Mutating a helical minibinder against a Fagaceae B3 domain-containing protein

Target sequence: MKLDGHQVEKGEGPIGFDPRVIKKRITDSEIRGEGRLRLPVVGVKEHILPNWDKECVGSIKIGEQVAVTVWDCDTKSKHQLFFNKETGTNATYSFIGQWIEEFVSRKGLKKDDEIGLYWDQINLRFCFSILNQASSD

Starting binder, 71 residues: QSRQRRINRFQYRMYKFQIRRLEKALKEEAGLGGAEARQARQRKRRMLRQLKKKFREFLAEVKRQEAAAAQ

Backbone model:
Amino acid sequence: MKLDGHQVEKGEGPIGFDPRVIKKRITDSEIRGEGRLRLPVVGVKEHILPNWDKECVGSIKIGEQVAVTVWDCDTKSKHQLFFNKETGTNATYSFIGQWIEEFVSRKGLKKDDEIGLYWDQINLRFCFSILNQASSD
Amino acid sequence: QSRQRRINRFQYRMYKFQIRRLEKALKEEAGLGGAEARQARQRKRRMLRQLKKKFREFLAEVKRQEAAAAQ
């Protein structure tokens, strides 16, 4: 009987299969107290900034730090960081502020963990997940 | 507190931006025929309703924060 299937659960695949998700492997410097998570530039330009107000994008481009909420999808908790664009020859986008305290120490992140990140347009926040934990060798 | 004010300002601007963006899209798509076009507009209207609800809740929360800070 197929008629009782009119109310289908919202489709949800694992976060890592969503094409809007930015994937990144954690580096040693991001664990060792650099105080920041560097984000893939192409992913930020394609999946984050197009959803932002032009004045906010302009602030980022001139080096201002924007206070943002990052939702941890694994623990269902909100965390506050700053988002900025580093200038120079290897310009990139980063989460800064309490990155070590709020994520590395709290979640036990380690080198080569793979994380996923996307922008939630309804709640106007980043969403963060660990996609793959590195092997403990 | 100034960190919270910066977060609030950012979120306020983002809500306004996203709502305007959806309203503009619905205006530009008005009158397009076909089931796919109608379904696309319906999805945008649902998202717009959710965003407006979230925006009202956000504004109420900001008022509560300001009232608490004034005590």

The site on the target combined a helical stretch (P50, N51, E55, C56), strand residues (V66 to T69, Q80 to F82, W119, L124) and loops (W52, D53, Q65, Q121 to N123). The binder laid its first helix across this surface, while its second helix reached target I122 and N123. All structures and effects on binding described here were computed from predicted interfaces, not measured. Each round mutated the best binder so far, called the parent sequence.

Round 1 combined F10Y and Q18I. Binder F10 sat among target W52, C56, V66, V68 and W119, and binder Q18 hydrogen-bonded to the target's N51 backbone. The variant was predicted to bind more weakly than the parent sequence. It could not be placed reliably, perhaps because a hydroxyl suited that hydrophobic pocket poorly, or because isoleucine could not make the hydrogen bond.

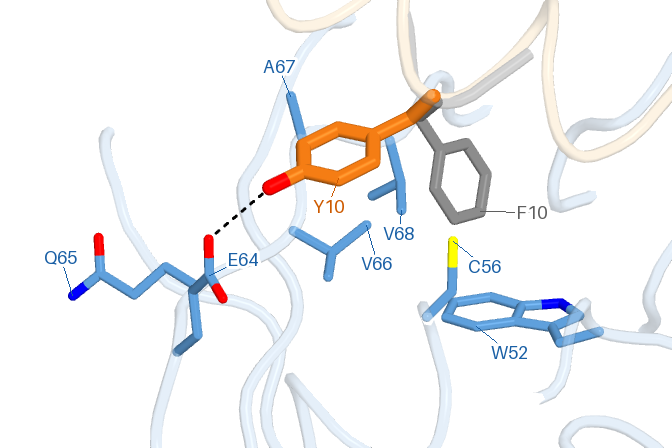
F10Y beside target W52, C56, V66 and V68, with the old side chain gray, the new one orange and target residues blue. These views use one predicted model apiece and draw its polar contacts as dashes; the text goes by what most predictions agree on, which may be fewer bonds.

Round 2 introduced Q18M, Q50M and K54M. Binder Q18 bonded to target N51; on the second helix, Q50 grazed target I122, while K54 leaned on I122 and hydrogen-bonded to N123. Predicted affinity went down. No dependable pose emerged, and the methionines may have cost polar contacts without finding a pocket to fill.

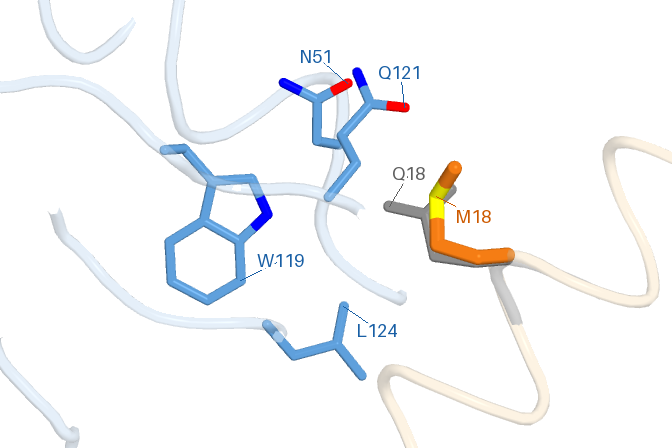
Q18M, laid onto the parent's pose, near target N51, W119, Q121 and L124.

Round 3 tried R3I, R13I and M14F. Binder R3 lay against target Q80 and bonded to its backbone, R13 formed salt bridges with target D53 and E55, and M14 rested on target W52 and L124. Binding was assessed as weaker in the prediction. The variant's placement was uncertain. Losing the charge that faced the target's acidic patch was one plausible cause, and crowding by a ring at position 14 another.

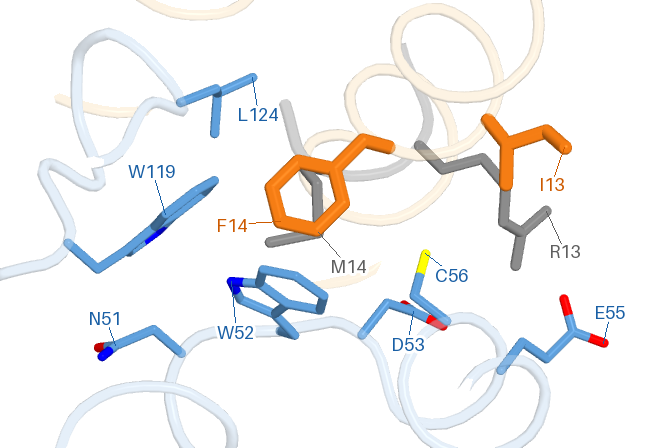
M14F and R13I near target W52, D53, E55 and L124.

Round 4 paired R13Y with R21Y. Binder R13 engaged target D53 and E55, and R21 hydrogen-bonded to target N51 and the P50 backbone. Affinity was estimated to be lower than the parent's. There was no reliable pose; tyrosine presumably could not replace arginine's charge or flexible reach.

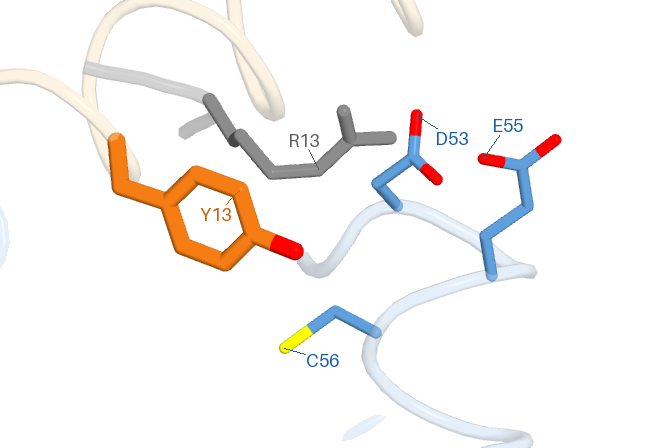
R13Y beside target D53, E55 and C56.

Round 5 brought I7V, M14Q and F17N. Binder I7 touched target A67 and Q80, M14 touched target W52 and L124, and F17 covered target N51, W52 and D53. The modelled bond with the target was stronger, and this variant became the parent sequence.

V7 added contact with target V68. Q14 kept methionine's packing and hydrogen-bonded to both the side chain and backbone of target D53, while N17 touched only D53. Elsewhere, binder Q4 gained a hydrogen bond to target Q80, and binder Q11 and Y15 gained bonds to the target backbone at N123 and I122 respectively. Binder R13 stopped packing against E55. Glutamine probably suited position 14 because its stem could lie on hydrophobic residues while its amide reached the aspartate, although no mutation was tested alone.

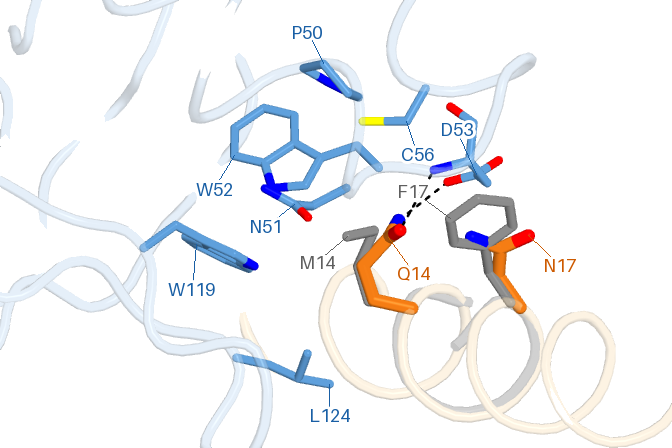
M14Q and F17N near target N51, W52, D53 and L124.

Round 6 made R3Y, R21N and K54R. In the new parent, binder R3 bonded to the target's Q80 backbone and lay on Q80 and F82, R21 bonded to the target's P50 backbone, and K54 met target I122 and N123. Predicted affinity fell sharply. With no trustworthy pose, the cause was unclear, though asparagine may have been too short to reach P50 and tyrosine too rigid for position 3.

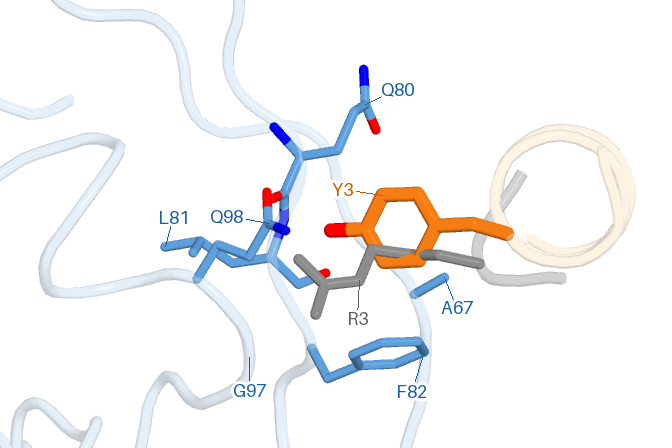
R3Y near target A67, Q80, L81 and F82.

Round 7 tested R3D and Q4D. Both original binder residues hydrogen-bonded to target Q80, and R3 also touched F82. Computed binding was far weaker than the parent's. The variant found no convincing position. Aspartate is short and cannot ordinarily donate a hydrogen bond, so it probably offered little to this uncharged strand surface.

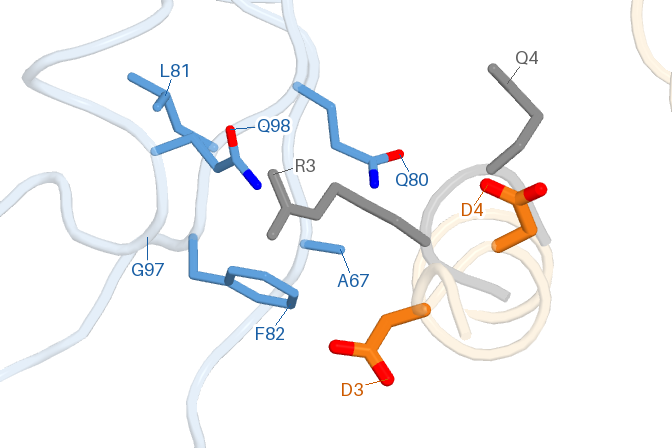
R3D and Q4D near target A67, Q80 and F82.

Round 8 combined R13Y, Y15F and Q18Y. Binder R13 paired with target D53, Y15 lay on target L124 and bonded to the I122 backbone, and Q18 now touched and hydrogen-bonded to target Q121. The affinity estimate was much lower. No firm pose was obtained. Each mutation altered a polar group in use at the interface, and aromatic bulk apparently did not compensate.

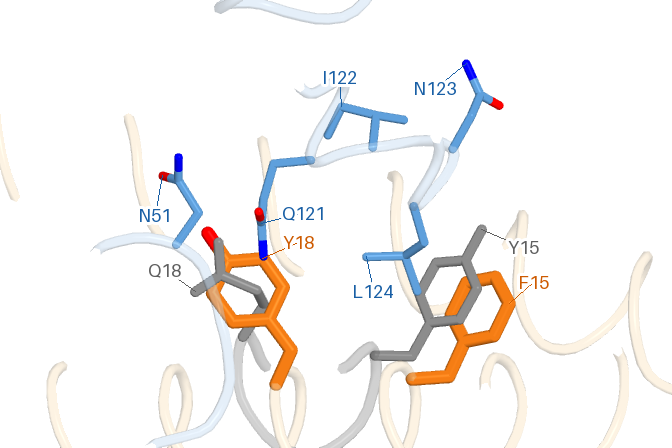
Q18Y and Y15F near target Q121, I122, N123 and L124.

Round 9 introduced R3A, R13H and Y15F. The original binder residues contacted target Q80 and F82, target D53, and target I122 and L124, respectively. The bond with the target was predicted to be much weaker. The complex was poorly defined. Alanine likely left the strand surface uncovered, while histidine, shorter than arginine and mostly neutral, was an unlikely salt-bridge partner.

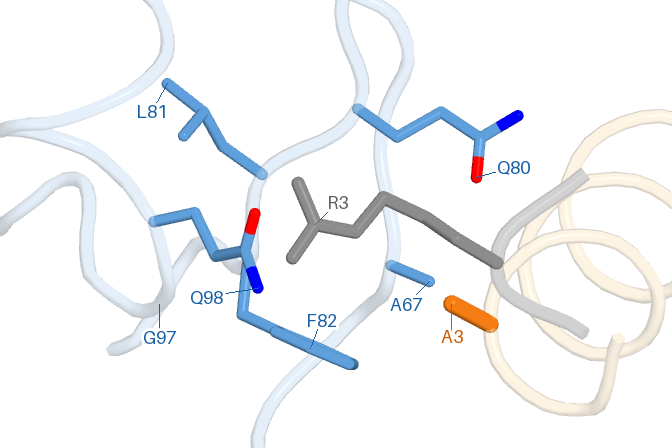
R3A near target A67, Q80, L81 and F82.

Round 10 exchanged basic residues with R13K and K54R. Binder R13 held the salt bridge to target D53, and K54 met target I122 and N123. Predicted affinity declined. R54 preserved the packing on I122 and hydrogen bond to N123, but K13 only brushed target D53, E55 and C56. The missing salt bridge was the likelier cause, suggesting that position 13 needed arginine's length and broad guanidinium group as well as its charge.

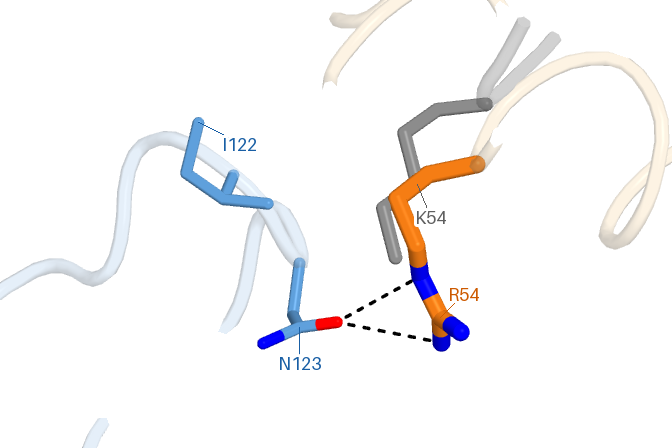
K54R beside target I122 and N123.

Round 11 tried Q4T, F10I and Q11M. Binder Q4 bonded to target Q80, F10 filled the hydrophobic pocket, and Q11 bonded to the target backbone at N123 and L124. Modelled binding was far weaker than that of the parent sequence. No reliable placement resulted. Isoleucine may have underfilled the pocket, and both glutamine amides were gone as well.

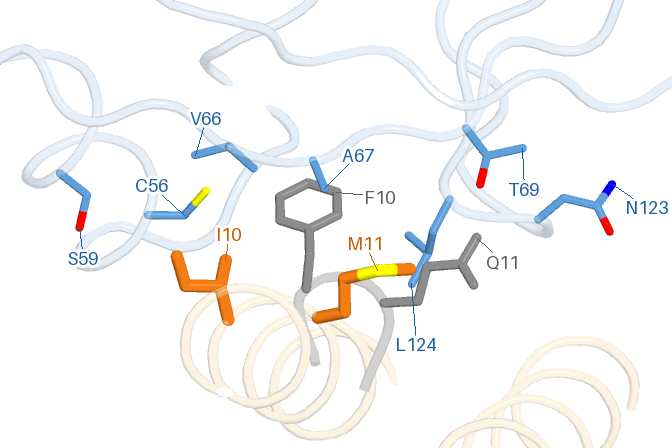
F10I and Q11M near target C56, V66, T69, N123 and L124.

Round 12 made F10Y, Y15F and N17K. Binder F10 occupied the pocket beside target W52, Y15 met target I122 and L124, and N17 touched target D53. Affinity was estimated to be much lower. The pose was uncertain, leaving no evidence that lysine paired with D53. Adding a hydroxyl in the pocket and removing one that bonded to the target backbone could both have hurt.

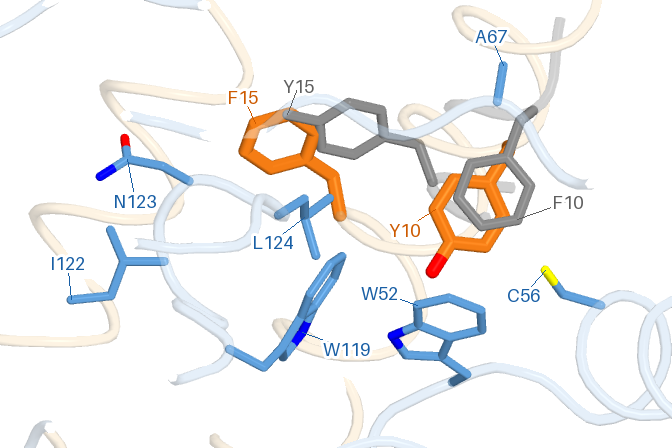
F10Y and Y15F near target W52, C56, W119, I122 and L124.

Round 13 paired F10I with Q11N. Binder F10 sat in the pocket, next to Q11 and its bonds to the target's N123 and L124 backbone. The computed bond with the target weakened greatly. Without a dependable pose, the reason was conjectural: asparagine kept the amide but shortened its reach, and isoleucine lacked the broad ring.

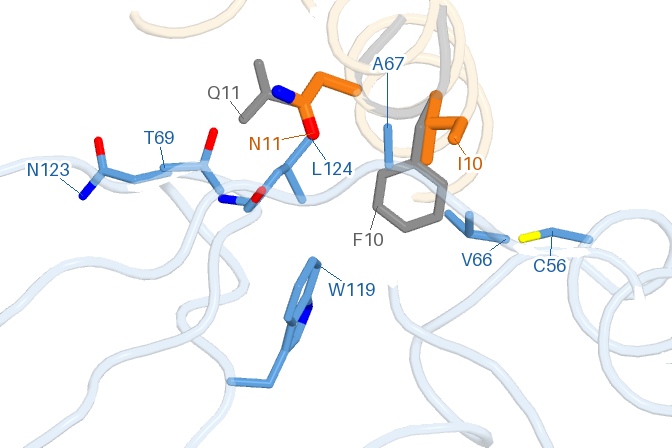
F10I and Q11N, laid onto the parent's pose, near target V66, W119, N123 and L124.

Round 14 tested Q11T and R21I. Both original binder residues bonded to target backbone, Q11 at N123 and L124, and R21 at P50. Predicted affinity dropped. The variant could not be positioned with confidence, possibly because neither short, branched replacement could supply those bonds.

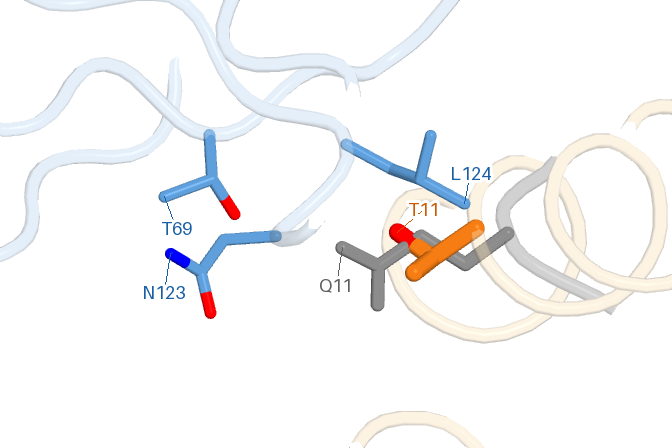
Q11T near target T69, N123 and L124.

Round 15 combined R3M and R43L. Binder R3 bonded to the target's Q80 backbone and lay on Q80 and F82, whereas R43, on the second helix, had no lasting target contact. Binding was predicted to be far stronger, and the variant became the parent sequence.

M3 gave up the hydrogen bond but spread across target A67, Q80, L81 and F82. L43 stayed away from the target, and binder Q11 lost its bond to the N123 backbone. A long, flexible, uncharged side chain probably fitted this largely hydrophobic strand surface better than arginine did. An indirect contribution from R43L could not be excluded.

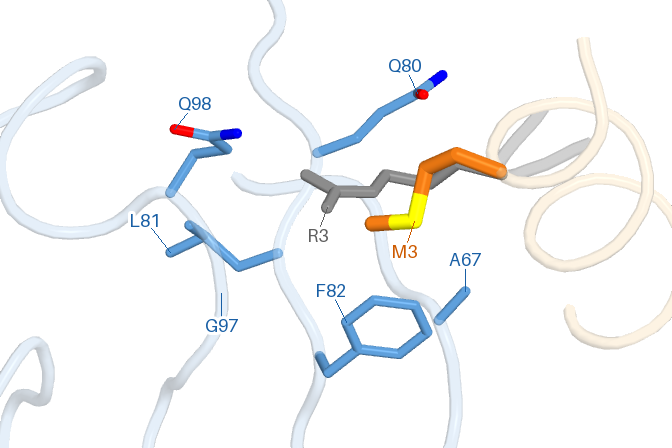
R3M near target A67, Q80, L81 and F82.

Round 16 introduced F10I and R21I. Binder F10 still filled the pocket, and R21 still bonded to the target's P50 backbone. The affinity estimate was far below the new parent's. No credible pose remained. Both mutations had appeared in earlier losing variants, consistent with a need for the ring, the backbone bond, or both.

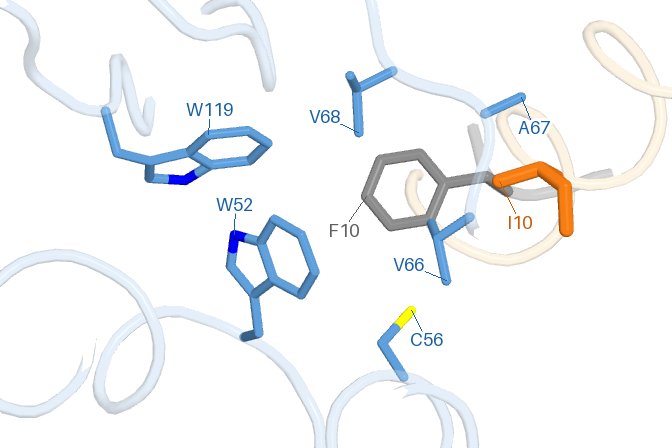
F10I among target W52, C56, V66, V68 and W119.

Round 17 made V7A, F10L and L51F. Binder V7 touched target A67, V68 and Q80, F10 occupied the adjoining pocket, and binder L51 rested on target I122. The modelled bond with the target was much weaker. Placement was unreliable. Shrinking neighbouring side chains at positions 7 and 10 may have left the hydrophobic centre of the interface loosely packed.

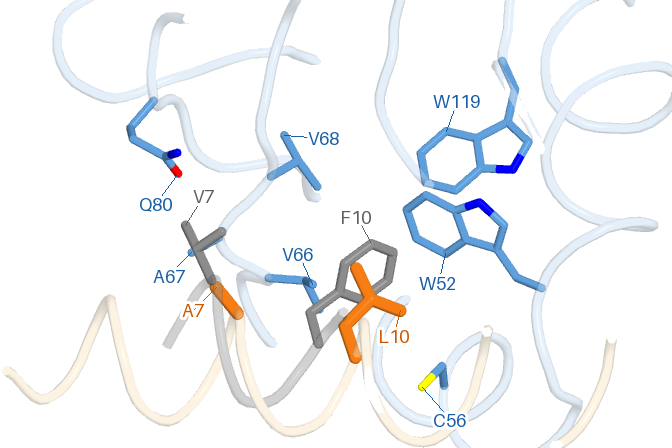
F10L and V7A near target W52, V66, A67, V68 and W119.

Round 18 tried A37G, L51F and K53R on the second helix. Binder L51 rested on target I122, while binder A37 and K53 made no persistent target contact. Predicted affinity went up, and the mutations were kept. G37 and R53 remained off the interface, but F51 covered target Q121 as well as I122. The larger ring plausibly explained the gain, though it was not isolated. Its presence here also suggested that round 17 had suffered from V7A or F10L.

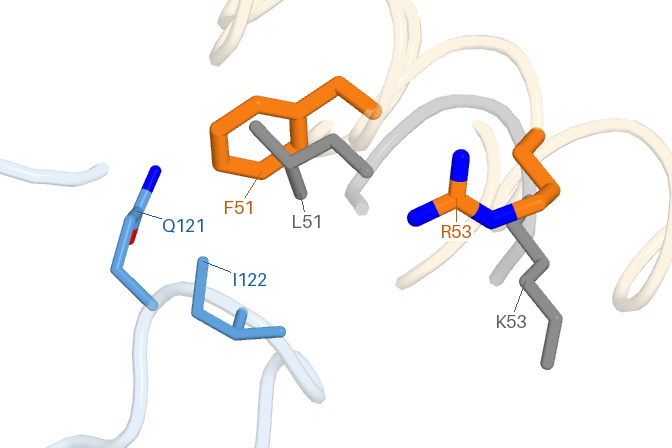
L51F and K53R near target Q121 and I122.

This variant was the best overall, carrying R3M, I7V, M14Q, F17N, A37G, R43L, L51F and K53R. Its interface was predicted with confidence, and its computed binding was far stronger than that of the starting binder.

Final sequence: QSMQRRVNRFQYRQYKNQIRRLEKALKEEAGLGGAEGRQARQLKRRMLRQFKRKFREFLAEVKRQEAAAAQ

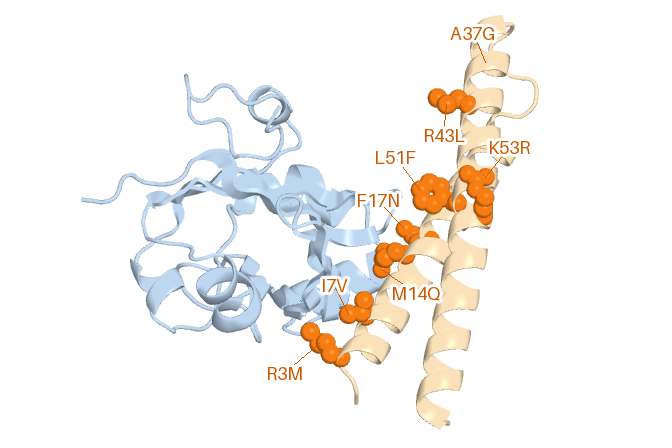
The final complex, with the target pale blue, the binder pale orange and side chains that differ from the start shown as orange spheres.

The predictions favored a hydrophobic centre bordered by long polar side chains. Binder F10 belonged in the pocket of target W52, C56, V66, V68 and W119; every variant with tyrosine, isoleucine or leucine there fared worse, although always with other mutations present. Beside it, V7 and a flexible M3 covered the target strands from A67 to F82, and on the second helix F51 covered target Q121 and I122.

At the target's acidic patch, the predictions favored binder R13 for salt bridges to D53 and E55, Q14 for combined packing and hydrogen bonding, and a small polar N17. The best design also retained hydrogen bonds from binder Q4, Q11, Q18, R21 and K54 to target Q80, L124, Q121, P50 and N123 respectively, with binder Y15 lying on L124. The changes to avoid, on this computed evidence, were replacing F10 or R13, shortening the polar side chains at 4, 11 and 21, swapping those at 11, 18 and 21 for hydrophobic ones, and putting small or acidic residues at position 3.